# Side-chain edits in a nanobody designed against a Rhizobiaceae endonuclease domain protein

The target is an endonuclease domain-containing protein from Rhizobiaceae, possibly a single domain of it. The binding site combines a β-strand with neighbouring helices.

Target sequence: MWDILRDFRPRGARFRRETPIGPYIADFAWLSAKIVVEVDGDSHETESGRKHDARRDAFLQSQGFTVLRFDNDQVLDGPDHVTVTIEGRIASHLRKETA

Starting nanobody (VHH) sequence: QVQLVESGGGLVQAGGSLRLSCAASERISDGYVMGWFRQAPGKEREFVAAIVWLSGRTDYADSVKGRFTISRDNNKNTISLQMNSLKPEDTAVYYCAAIDVAAGVVNVRNYSHWGQGTQVTVSS

All structures are computed, and each verdict of stronger, weaker or unchanged binding comes from calculation rather than measurement. Numbering is sequential along each chain and follows no antibody scheme.

In the starting model, the binder's CDR3 loop pairs with the target strand at Val67 and Arg69, while CDR2 lies against the helical stretch from Asp80 to Arg95. Each trial edits the best binder so far, called the reference, and its edits are dropped unless stated otherwise.

(1) Leu54Ile and Arg57Tyr alter a leucine resting on target Ala91 and Arg95 and an arginine against target Glu87. Once they are introduced, the predicted interaction persists essentially unaltered. Ile54 keeps the same partners and Tyr57 adds target Val84, so the edits may be individually neutral or may offset each other.

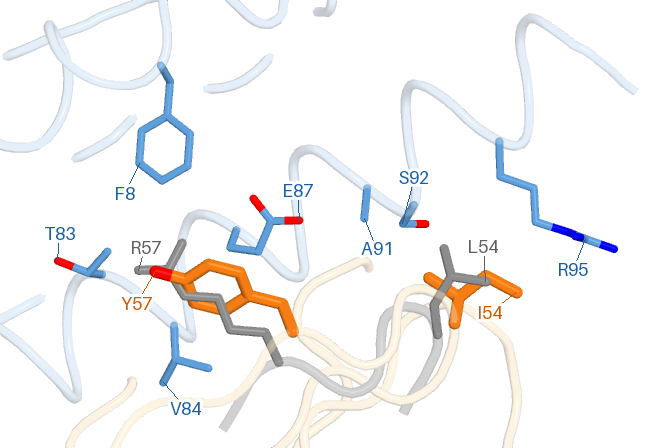
Leu54Ile and Arg57Tyr, with old side chains gray and new ones orange, beside target Val84, Glu87, Ala91 and Arg95 in blue. Dashes in these pictures mark polar contacts in a single prediction; the text goes by what most predictions agree on, which may be fewer bonds.

(2) Thr58Ala and Asp59Asn replace a threonine that grazes target Val84 and an aspartate that lies against target Asp80 and Val84 and hydrogen-bonds to the His81 backbone. Relative to the reference, the pair makes the predicted interaction stronger, and both edits are carried forward. Ala58 remains marginal, while Asn59 hydrogen-bonds to the backbone of target Asp80. Relief of repulsion between the two aspartates is the likely reason, although neither edit is tested alone.

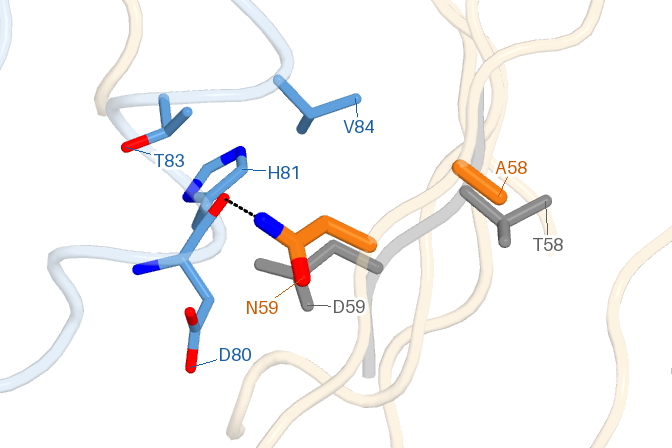
Asp59Asn and Thr58Ala beside target Asp80, His81 and Val84.

(3) Gly104Thr and Val108Thr change residues whose backbones bond to target Val67 and Arg69, respectively; the valine also contacts target Phe70 and Thr85. On evaluation, this binder is predicted to bind more weakly than the reference. Thr104 adds contact with target Gln61, while Thr108 gains a hydrogen bond to target Gln74 but loses its backbone bond. Disturbed strand pairing may outweigh the new contacts.

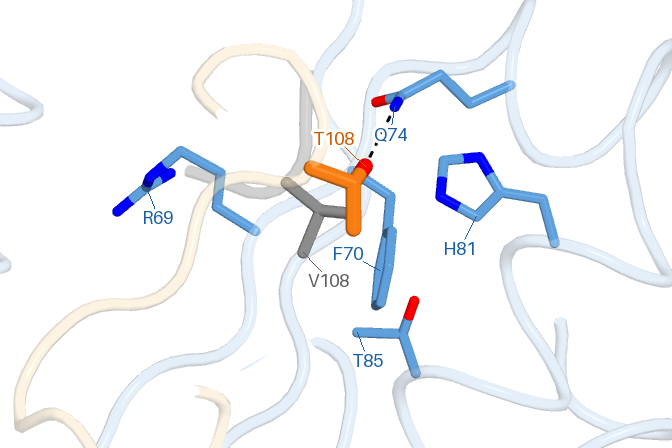
Val108Thr beside target Arg69, Phe70, Gln74 and Thr85.

(4) Leu54Phe enlarges the residue on target Ala91 and Arg95, and Val105Gln replaces a valine nestled against target Asp57, Gln61 and Val67. One would expect this variant to bind much more weakly than the reference. No reliable bound arrangement emerges. Loss of a strand-favoring valine or crowding by phenylalanine could be responsible.

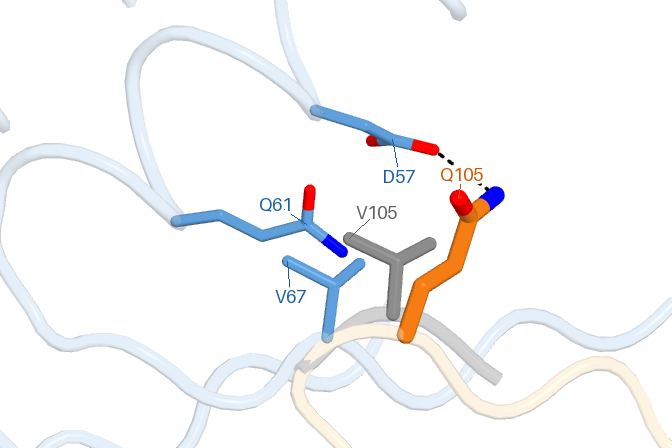
Val105Gln with target Asp57, Gln61 and Val67.

(5) Val105Ala trims the side chain against target Asp57, Gln61 and Val67, and Val108Leu lengthens the one on target Phe70 and Thr85. Once both are introduced, the modelled interaction weakens. Ala105 hardly reaches the target. Leu108 adds target Gln74, His81 and Val82 but loses the backbone bond to Arg69, suggesting that extra bulk displaces the loop.

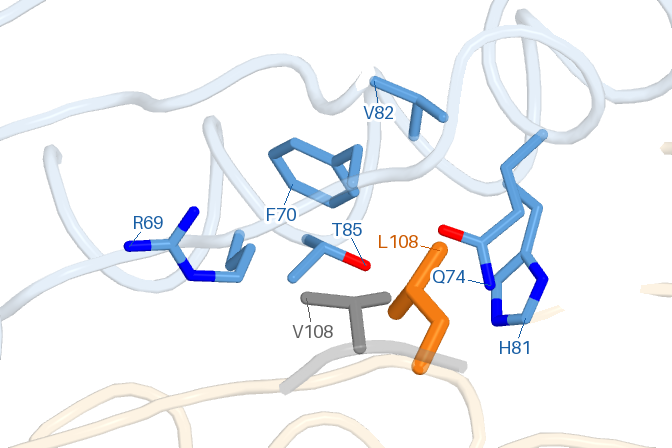
Val108Leu among target Arg69, Phe70, Gln74, His81 and Thr85.

(6) Leu54Val shortens the residue on target Ala91 and Arg95, and Ala103Pro replaces an alanine that brushes target Thr66. Relative to the reference, these edits make the computed interaction weaker. Both positions keep their partners, though binder Arg109 loses its packing against target Asp71. The contacts offer no clear explanation, but proline may constrain CDR3 unfavorably.

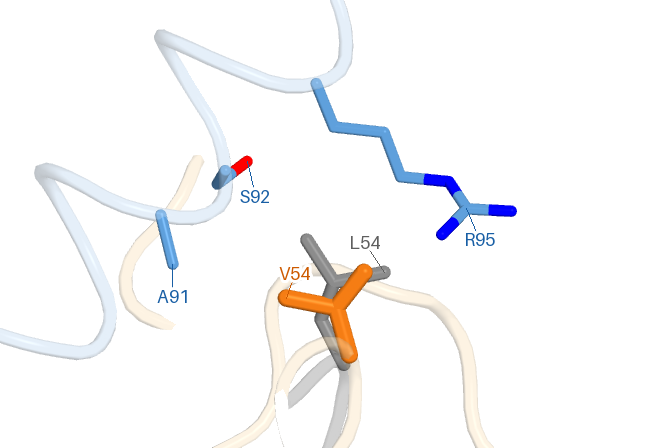
Leu54Val near target Ala91, Ser92 and Arg95.

(7) Ala50Arg and Val108Ile enlarge an alanine touching target Val84 and the valine on target Phe70 and Thr85. This binder is predicted to bind far more weakly than the reference. It cannot be placed on the target with confidence. A long, charged arginine may fit poorly against a hydrophobic valine, and isoleucine may add crowding.

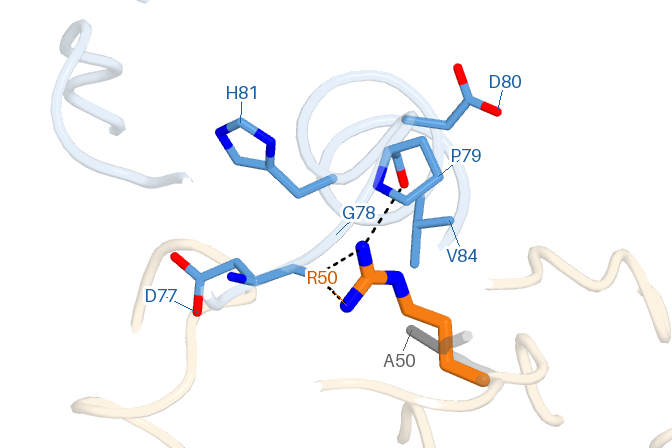
Ala50Arg near target Asp80, His81 and Val84.

(8) Ala50Trp changes the same alanine on target Val84, and Val106Asp replaces a valine that contacts target Leu68 and makes backbone bonds to Val67 and Arg69. One would expect this variant to bind far less tightly than the reference. With no dependable complex to inspect, plausible causes are the bulk of tryptophan and a charge placed against hydrophobic target Leu68.

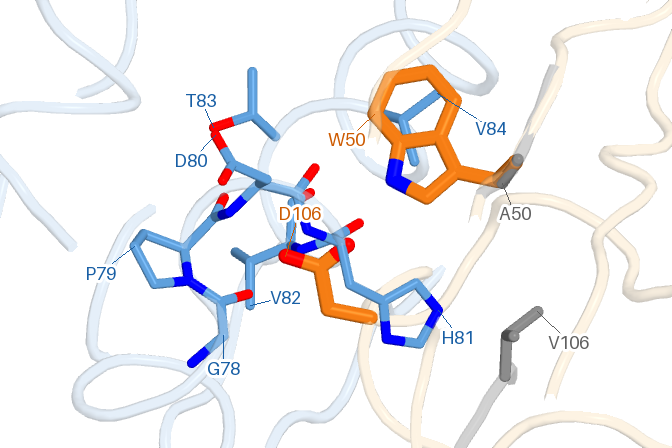
Val106Asp and Ala50Trp, laid onto the reference pose, with target Asp80, His81 and Val84.

(9) Asn59Asp restores the aspartate beside target Asp80 and Val84, and Ala103Gly removes a methyl group that skims target Thr66. Once they are introduced, the predicted interaction weakens sharply, and the binder's placement becomes uncertain. Renewed charge repulsion would agree with trial 2. However, the starting design accommodates Asp59, so loop flexibility from glycine may also matter.

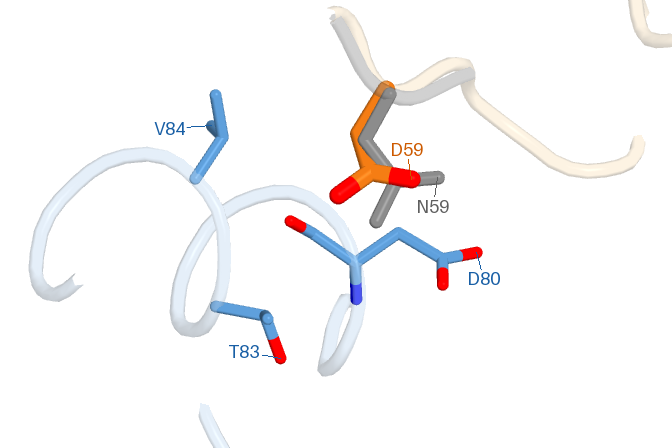
Asn59Asp beside target Asp80, Thr83 and Val84.

(10) Leu54Tyr and Gly104Ser alter the leucine on target Ala91 and Arg95 and the glycine paired with target Val67. Relative to the reference, they make the predicted interaction much weaker. Tyr54 loses target Ala91. Ser104 meets target Gln61 while binder Val105 loses contact with target Val67, as in trial 3, suggesting that a side chain at position 104 shifts its neighbour.

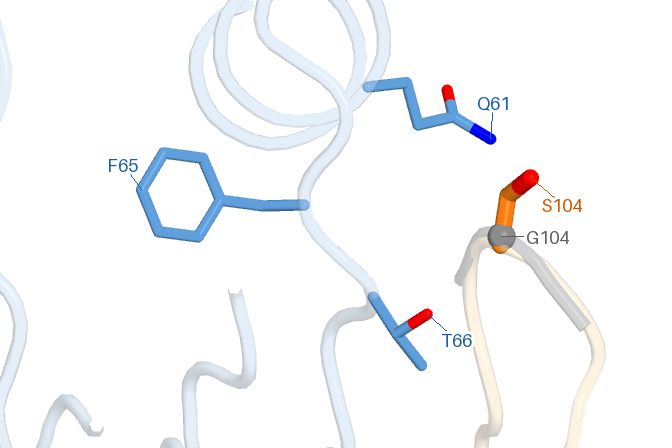
Gly104Ser with target Gln61, Phe65 and Thr66.

(11) Ser55Thr changes a serine at the fringe of target Glu87, and Arg57Tyr replaces an arginine that forms a salt bridge with that glutamate but sits near target Arg11. On evaluation, this binder is predicted to bind more strongly, and it becomes the reference. Tyr57 lies across target Val84 and Glu87, while Thr55 makes only light contact. Aromatic packing and less charge repulsion may repay the lost salt bridge. Arg57Tyr brings no net gain in trial 1, however, so the accompanying edit or the background probably matters.

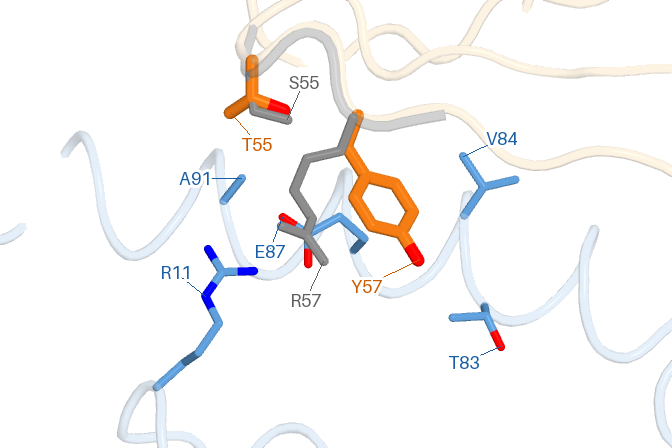
Arg57Tyr and Ser55Thr with target Arg11, Val84, Glu87 and Ala91.

(12) Ala50Met and Gly104Gln enlarge the small residues at target Val84 and Val67, respectively. One would expect this variant to bind much more weakly than the reference. Both positions keep those contacts and Gln104 adds target Gln61, but binder Val101 loses its packing against target Leu68 and Thr85. Either larger side chain could be changing how CDR3 is seated.

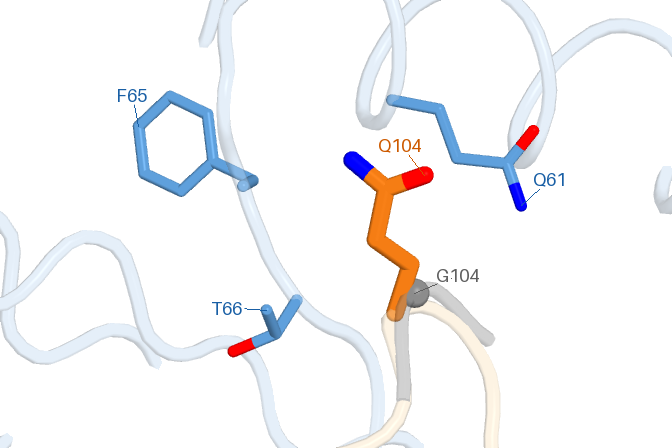
Gly104Gln with target Gln61, Phe65 and Thr66.

(13) Asn59Leu replaces the asparagine bonded to the backbone of target Asp80, and Gly104Gln again replaces the glycine paired with target Val67. Once both are introduced, the modelled interaction weakens greatly. Leu59 touches target Asp80, Thr83 and Val84 without the hydrogen bond, and binder Val101 again loses target Leu68. The resemblance to trial 12 casts suspicion on Gln104 without isolating it.

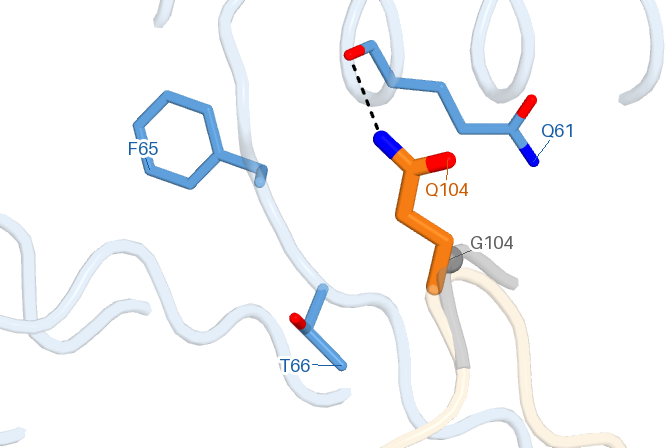
Gly104Gln beside target Gln61, Phe65 and Thr66.

(14) Val101Gln changes a valine surrounded by target Leu68, Thr85, Gly88 and Arg89, and Val108Trp changes the one on target Phe70 and Thr85. Relative to the reference, the pair makes the predicted interaction far weaker. No trustworthy complex results. Glutamine may be too polar for its surroundings, and tryptophan too large to allow strand pairing.

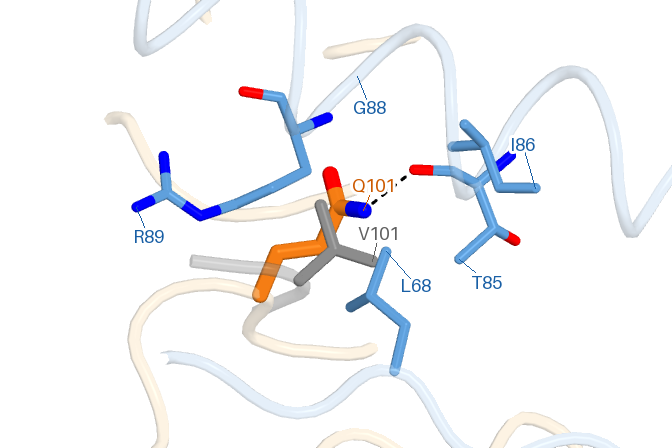
Val101Gln among target Leu68, Thr85, Gly88 and Arg89.

(15) Gly31Trp replaces a CDR1 glycine that just reaches target Ser92, and Val105Gly removes the side chain against target Asp57, Gln61 and Val67. This binder is computed to bind far more weakly than the reference. Its position on the target is unresolved. Glycine probably sacrifices packing and loosens the strand, though the tryptophan could also interfere.

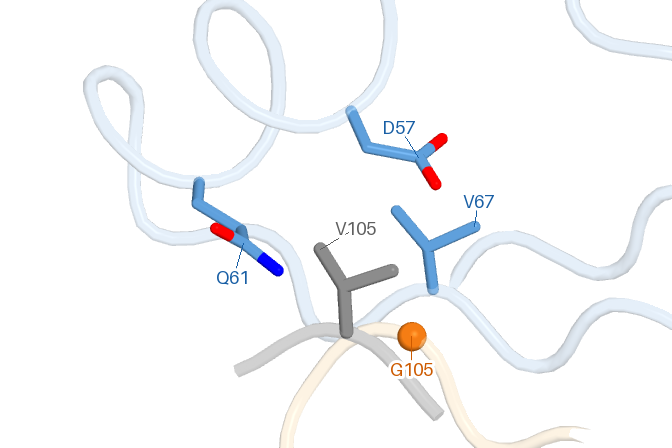
Val105Gly with target Asp57, Gln61 and Val67.

(16) Ile28Leu alters a CDR1 residue with no consistent target contact, and Asn107Ser shortens one that lightly touches target Arg69. One would expect this variant to bind more tightly than the reference, and both edits are carried forward. Neither gains a contact, and binder Val101 loses target Thr85, so the contacts do not explain the improvement.

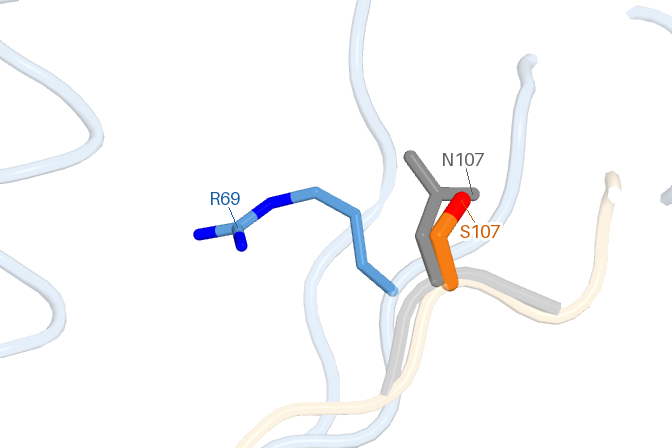
Asn107Ser beside target Arg69.

(17) Ser107Gly removes the side chain grazing target Arg69, and Val108Leu extends the valine on target Phe70 and Thr85. Once they are introduced, the predicted interaction weakens. As in trial 5, Leu108 touches more of the target but loses the backbone bond to Arg69, and binder Arg109 loses its packing against target Asp71. The recurrence suggests that leucine is too long here.

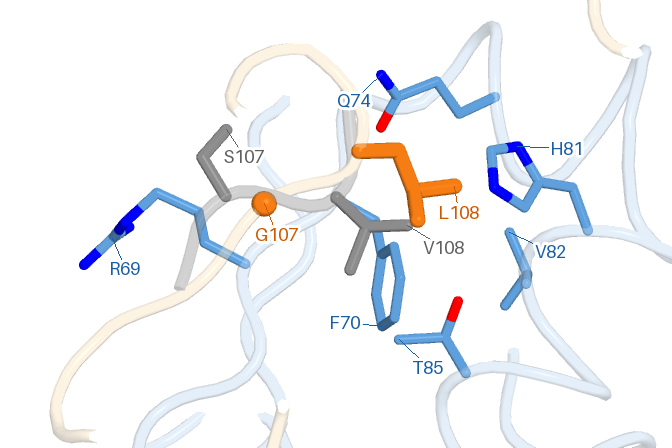
Val108Leu and Ser107Gly with target Arg69, Phe70, Gln74, His81 and Thr85.

The best design overall comes from trial 16 and carries Ile28Leu, Ser55Thr, Arg57Tyr, Thr58Ala, Asp59Asn and Asn107Ser. It is predicted to bind far more strongly than the starting design, with moderate confidence in the modelled interface.

Final sequence: QVQLVESGGGLVQAGGSLRLSCAASERLSDGYVMGWFRQAPGKEREFVAAIVWLTGYANYADSVKGRFTISRDNNKNTISLQMNSLKPEDTAVYYCAAIDVAAGVVSVRNYSHWGQGTQVTVSS

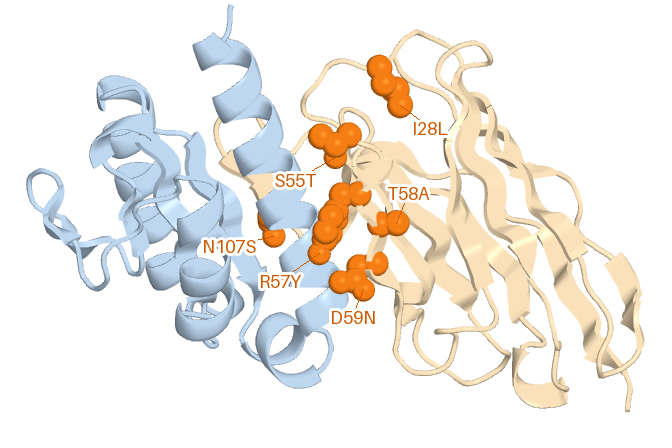
The final complex, with the target pale blue, the binder pale orange and side chains that differ from the start as orange spheres.

The predictions favor a binder whose CDR3 pairs, backbone to backbone, with target Val67 and Arg69. That segment fares best with glycine at binder position 104 and compact, hydrophobic valines at 101, 105, 106 and 108. Against the helical surface, the favored binder residues are a small Ala50, an aliphatic Leu54, Tyr57 together with Thr55, and a neutral, polar Asn59 beside target Asp80. Salt bridges from binder Asp30, Lys65 and Arg109 to target Arg95, Asp80 and Asp71, respectively, and binder aromatics around target His81 also contribute contacts but are untested.

Because all edits come in pairs, these preferences are inferences. The predictions disfavor bulk at binder positions 50 and 104, aromatic rings at 54, negative charge at 59 or 106, and replacement of these CDR3 valines, including edits that gain side-chain contacts at the cost of a backbone hydrogen bond.